# A minibinder for the sheet edge of a Klebsiella gp53-like domain

A tryptophan marks the site on this target, a gp53-like domain-containing protein from Klebsiella pneumoniae. It sits on a strand that pairs with the second strand of an 80-residue minibinder, whose two helices lie against the neighboring surface. All structures and outcomes here are computed, not measured.

Target: MIINGARRVLYIQWGGFTGTTDSSGSNGIYENSNITVTWPVAFPNAVFQVITGGSSDVSGVGQQEMAWSLAKTKTYGVFGFQCRTPNASMTGSYLVIGY

Starting binder: QENEEAITVKLHSKPPDANGLPQYTLELEFTEDPEEIEKLLKVVYKAMLKSAKSKKELKQAKSFKPKLKIALKQVFKEFQ

This is the structural model for those sequences.
Amino acid sequence: MIINGARRVLYIQWGGFTGTTDSSGSNGIYENSNITVTWPVAFPNAVFQVITGGSSDVSGVGQQEMAWSLAKTKTYGVFGFQCRTPNASMTGSYLVIGY
Amino acid sequence: QENEEAITVKLHSKPPDANGLPQYTLELEFTEDPEEIEKLLKVVYKAMLKSAKSKKELKQAKSFKPKLKIALKQVFKEFQ
């Protein structure tokens, strides 16, 4: 059912990202805030929102796991994560919505 | 049935990036009608479940569902 307005294409893209936490940390928390993901398809117009997933079930990480979005553009996003393990290989997940 | 012509779906995947992780793109044709939000949510969620390759991806898709509903509501506000 179409009510009004032009038909538009919404792009929804998702996947994983990885990185390694730093060696020195701060107060027992080790992080990496420098993970760039190039979207599989660049958004023609704009990005609305980025959702990150982080839990103890995301691979390869210790306690206090969190992941977040730091930046979003039509072509890429920047992500970070942290845990209580130095030099840890961590995997996060993202979902990005735009048009 | 309510298989609506108003939503056209194209799901595709890209080769893994440098870290070998799969990435996915879903293209949806939609209208600016807020009543389509639940229909869009179902379509997106089904695509995420269908594309999942592991228990972790399935668990992540389920955890994203409530956030996705909020995000879709925000998308419709942006088209004002």

Each variant makes its swaps in the binder and is compared with the current lead, initially the starting design.

## The loop and the paired strand

What do L21F, F30S and K59R do, given that Leu21 rests on the target's Gly16 to Thr18, Phe30 grips its Arg8 and Leu10, and Lys59 has no steady partner? Predicted binding is about unchanged. Phe21 adds the target's Thr91, while Ser30 gives up both partners, so gain and loss may cancel.

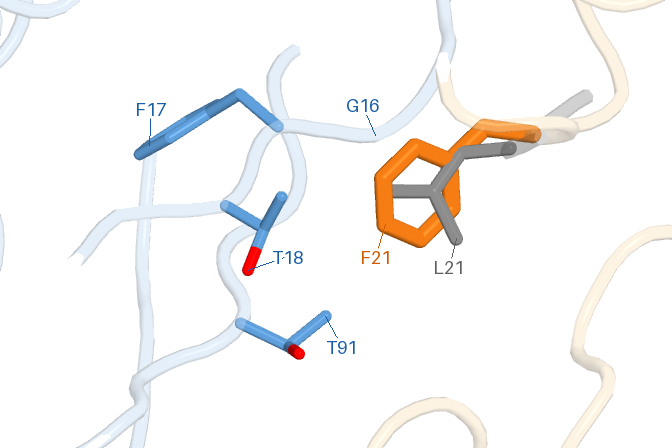
L21F beside the target's Gly16, Phe17, Thr18 and Thr91, with the old side chain gray, the new one orange and target residues blue. In every panel, a dashed line is a polar contact in that particular model; the text counts only contacts that most of the models share.

How does E27D, shortening a strand residue that lies on the target's Tyr11, fare alongside K59R? The pair is expected to hurt. Asp27 keeps Tyr11 and adds the target's Val9, so contacts offer no explanation, though aspartate generally suits strands poorly.

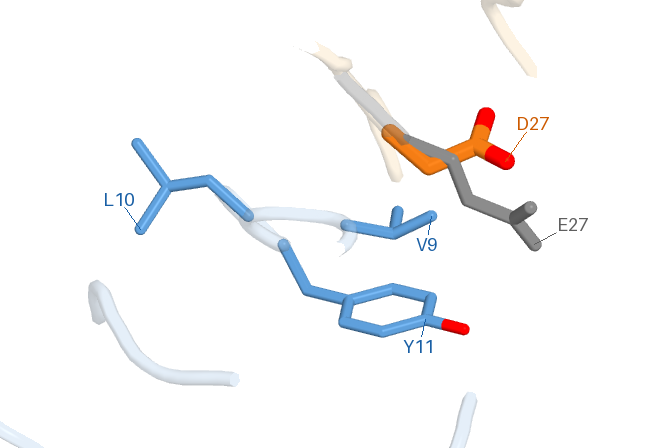
E27D with the target's Val9, Leu10 and Tyr11.

## The helices

Ala47 in the first helix grazes the target's Trp14, and Ala71 in the second touches its Gln49. What follows from A47P and A71I? A much weaker binder is expected. Ile71 adds the target's Ile51 and Ile97, but binder Lys67 loses its hydrogen bond to the target's Thr52. Proline may distort one helix, or isoleucine may crowd the other.

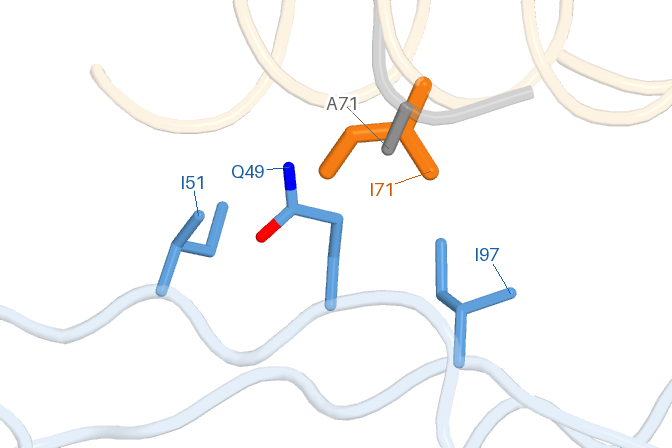
A71I with the target's Gln49, Ile51 and Ile97.

Do K56R and L72A matter, when the old residues only brush the target's Asp57 and Leu10, respectively? They are expected to make little difference. Arg56 forms a salt bridge with Asp57, and Ala72 loses touch. Such a bridge may be worth little if exposed to water.

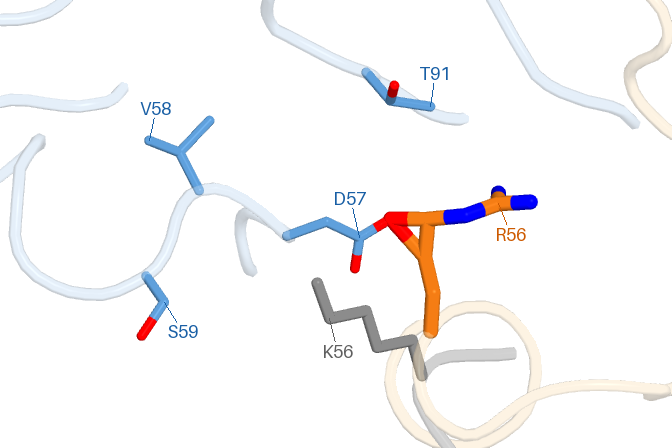
K56R with the target's Asp57, Val58, Ser59 and Thr91.

Val75 and Phe79 both meet the target's Phe48, and Phe79 also meets its Arg8. What about V75T with F79I? This is expected to help, and the variant becomes the current lead. Both keep Phe48, Thr75 adds the target's Ile97, and binder Glu78 gains a hydrogen bond to its Gln49. A less bulky helix end may settle better, though neither swap is tested alone.

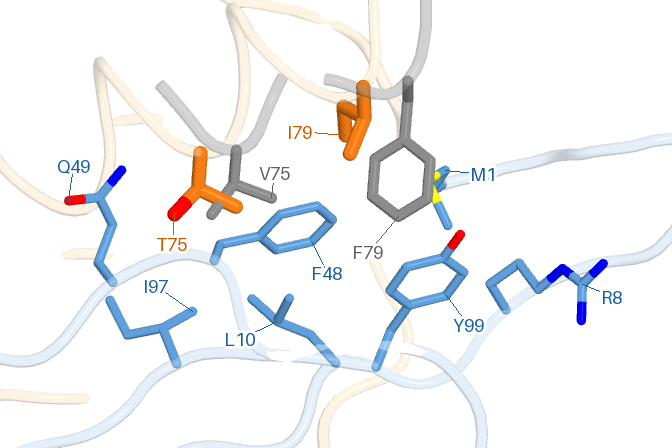
V75T and F79I amid the target's Met1, Arg8, Leu10, Phe48, Gln49, Ile97 and Tyr99.

## Around the target's Gly16 and Ser93

Leu21 covers the target's Gly16 to Thr18, Gln23 hydrogen-bonds to its Gly16 and Tyr94, and Gln60 skims its Ser93. How do L21H, Q23E and Q60N fare? They are expected to weaken binding. Asn60 bonds to the target's Thr91 backbone, but His21 and Glu23 disengage, the pose shifts, and binder Tyr24 unpairs from the target's Trp14. Histidine and glutamate may anchor this region poorly.

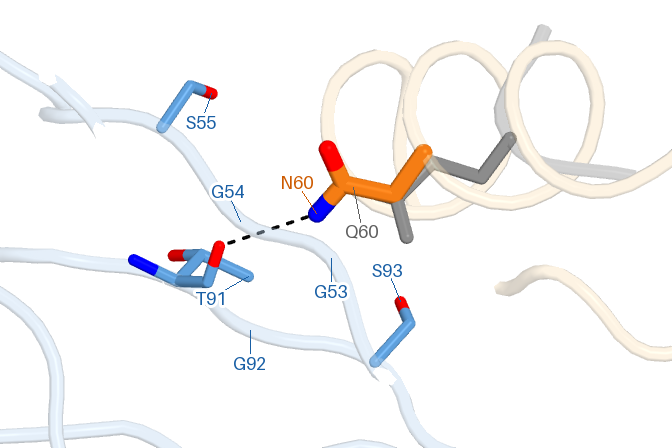
Q60N near the target's Gly53 to Ser55 and Thr91 to Ser93.

Phe64 spans the target's Ile51 to Gly53 and Ser93 to Leu95. What if F64M joins L21F in the loop over its Phe17? No real change is expected. Met64 keeps all those partners and Phe21 again adds the target's Thr91, suggesting that a flexible hydrophobic chain can substitute for the ring at 64.

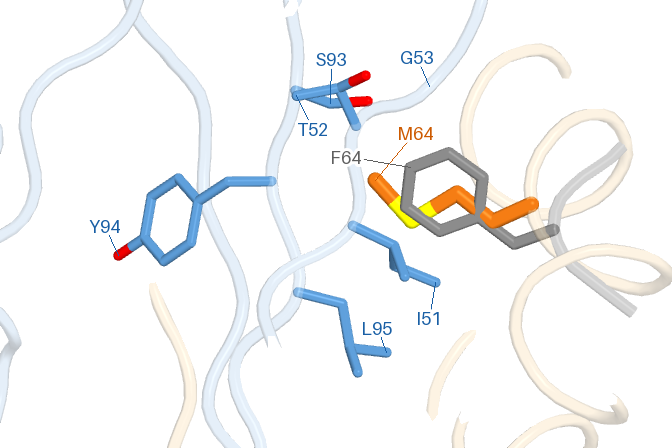
F64M against the target's Ile51 to Gly53 and Ser93 to Leu95.

## Beside the target's Trp14 and Phe48

Ser51 grazes the target's Trp14, Lys67 bonds to its Thr52 backbone, and Glu78 engages its Phe48 and Gln49. What comes of S51T, K67R and E78R? The result is expected to be a weaker binder. Thr51 hydrogen-bonds to Trp14 and Arg67 keeps the lysine's contacts, while Arg78 trades Gln49 for the Phe48 backbone. Losing Gln49, which binder Ala71 also leaves, may be the cost.

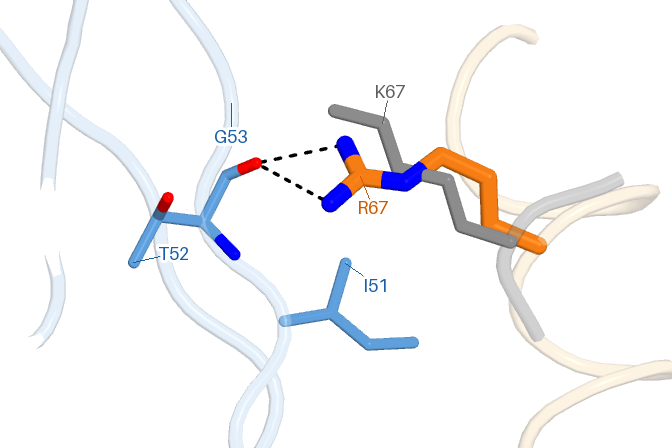
K67R with the target's Ile51, Thr52 and Gly53.

Tyr24 pairs with and leans on the target's Trp14, and Leu28 pairs with its Leu10. What is the effect of Y24E and L28V? They are expected to hurt. The backbone bonds survive and Glu24 still touches Trp14, but a charged chain probably covers an indole less well than a ring does.

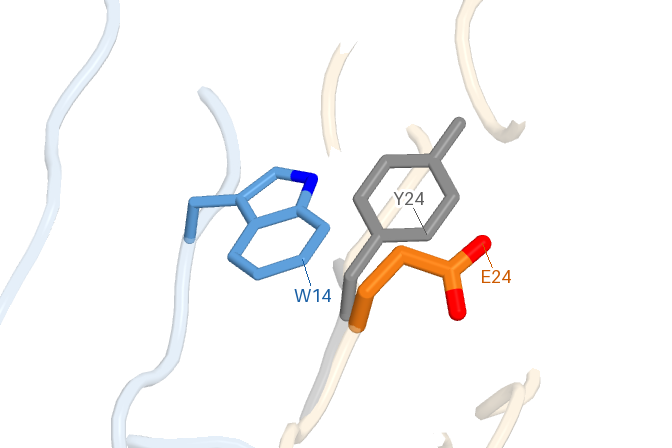
Y24E beside the target's Trp14.

What about S51D and E78V, again at the serine near the target's Trp14 and the glutamate bonded to its Gln49? These are expected to hurt badly. Asp51 loses contact, and Val78 keeps only the target's Phe48. The missing Gln49 bond may matter, and both new residues are poor helix formers.

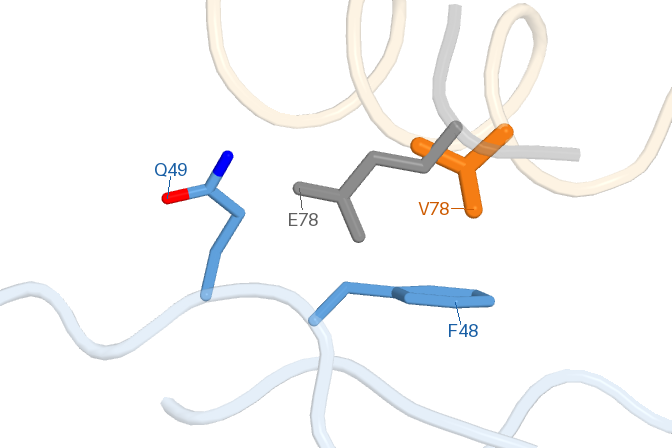
E78V with the target's Phe48 and Gln49.

## The face under the helices

Phe64 covers the target's patch around Ile51 and Leu95, and Ala71 meets its Gln49. Where do F64L and A71Y lead? To what is expected to be a far weaker binder. Leu64 retains only the target's Ile51 and Thr52, while Tyr71 touches Gln49 and Ile51. Leucine may be too short, or tyrosine may prop the helix away.

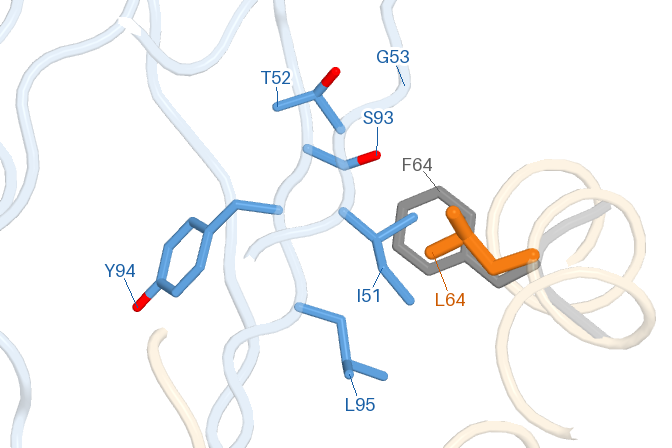
F64L with the target's Ile51 to Gly53 and Ser93 to Leu95.

Asp17 hydrogen-bonds to the target's Thr38, Val44 touches its Ile12, and Gln60 skims its Ser93. How do D17E, V44L and Q60E do? Much weaker binding is expected. Leu44 adds the target's Trp14 and Glu60 bonds to Ser93, but Glu17 detaches. The longer acid may no longer fit the loop's foothold.

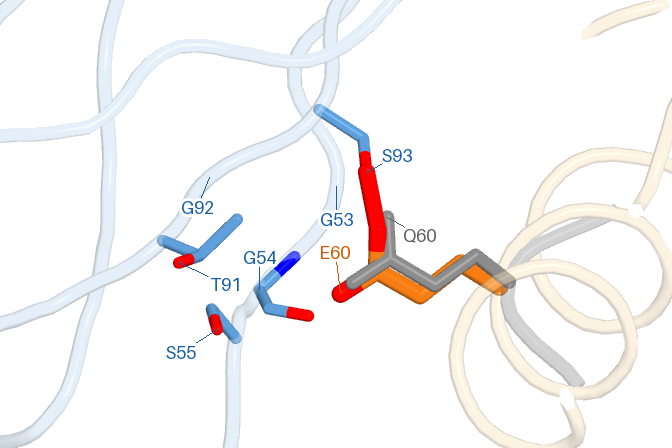
Q60E near the target's Gly53 to Ser55 and Thr91 to Ser93.

## Toward the target's amino terminus

In the current lead, Phe30 touches the target's Leu10, Ala71 its Gln49 and Leu72 its Ile97. What happens with F30D, A71S and L72W? This set is expected to hurt. Asp30 forms a salt bridge with the target's Arg7, but Ser71 makes only glancing contact and Trp72 none. The bridge apparently cannot repay the lost packing.

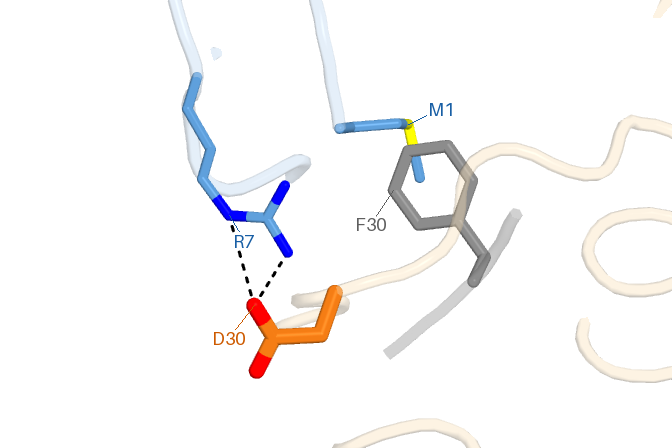
F30D near the target's Met1 and Arg7, with the old binder laid onto the new pose.

What about F30M, E32N and F64W, replacing residues on the target's Leu10, Ile2 and Ile51–Leu95 patch, respectively? The variant is expected to bind about as well as the current lead. Met30 and Asn32 bond to the backbone of the target's Met1 and Ile2. Trp64 trades its Gly53 for Trp14, so the patch seems to accept a larger ring.

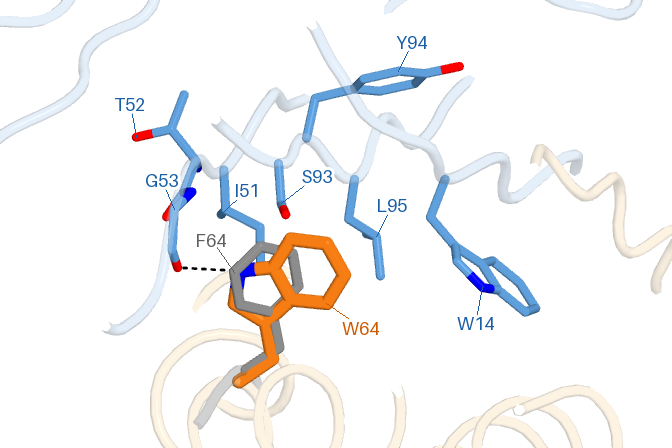
F64W among the target's Trp14, Ile51 to Gly53 and Ser93 to Leu95.

Lys14 has no steady partner, Leu28 pairs with the target's Leu10 through the backbone, and Phe30 leans on that leucine. What do K14H, L28I and F30A bring? A stronger binder is expected, and this becomes the current lead. His14 meets the target's Pro40, Ile28 nestles against its Leu10 and Ile12, and Ala30 forms a backbone hydrogen bond to its Arg7. Isoleucine may take over packing from the removed ring, though the credit cannot be divided. Binder Gln23 loses its hydrogen bonds, as in several earlier variants, so these seem dispensable.

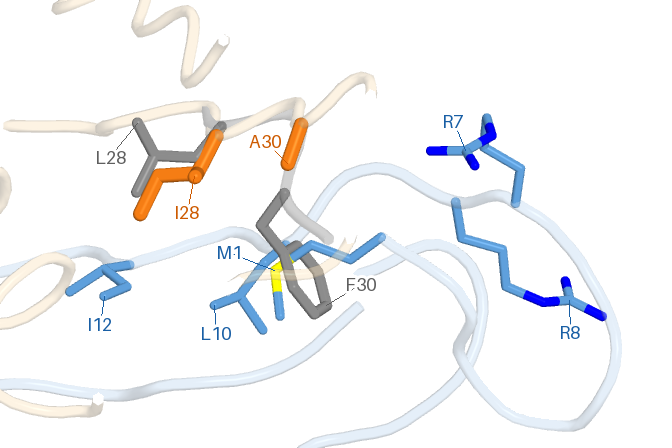
L28I and F30A with the target's Met1, Arg7, Arg8, Leu10 and Ile12.

Pro22 skims the target's Trp14 to Gly16, Glu27 lies on its Val9 and Tyr11, and Lys67 bonds to its Thr52. What do P22L, E27K and K67G change? The net effect is expected to be neutral. Leu22 and Lys27 keep the same neighbors, Gly67 loses the bond, and binder Gln23 regains its own. Length may matter more than charge at 27.

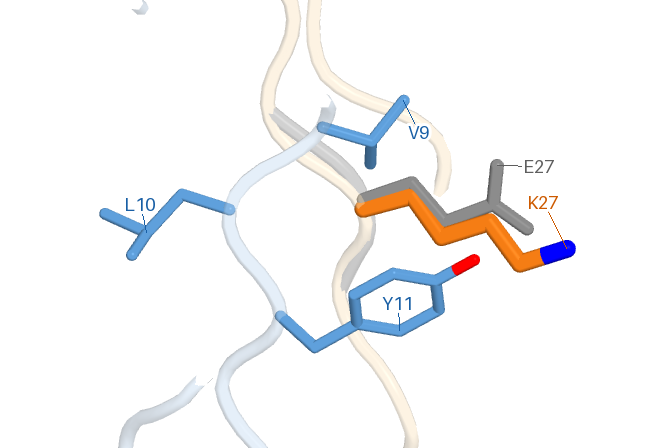
E27K with the target's Val9, Leu10 and Tyr11.

## What the site asks of a binder

The best design carries K14H, L28I, F30A, V75T and F79I. It is expected to be a much stronger binder than the start, and its interface is predicted with confidence.

Final binder: QENEEAITVKLHSHPPDANGLPQYTLEIEATEDPEEIEKLLKVVYKAMLKSAKSKKELKQAKSFKPKLKIALKQTFKEIQ

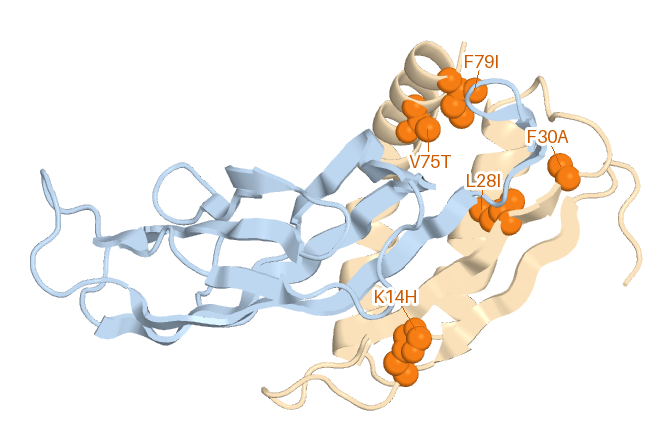
The final complex, with the target pale blue, the binder pale orange and side chains that differ from the start as orange spheres.

The predictions favor a binder strand paired through positions 24, 26 and 28 with the target's Trp14, Ile12 and Leu10. They favor an aromatic at 24, a long side chain at 27, and isoleucine at 28 with alanine at 30. The loop does best with aspartate at 17, a hydrophobic residue at 21 and, tentatively, histidine at 14.

On the second helix, they favor phenylalanine, methionine or tryptophan at 64, alanine at 71, and glutamate at 78 facing the target's Gln49. Thr75 and Ile79 together suit its Phe48.

They weigh against proline within a helix, bulk at 71, leucine at 64, and trading packing for a lone salt bridge. Because the swaps came in groups, each single-position preference remains an inference.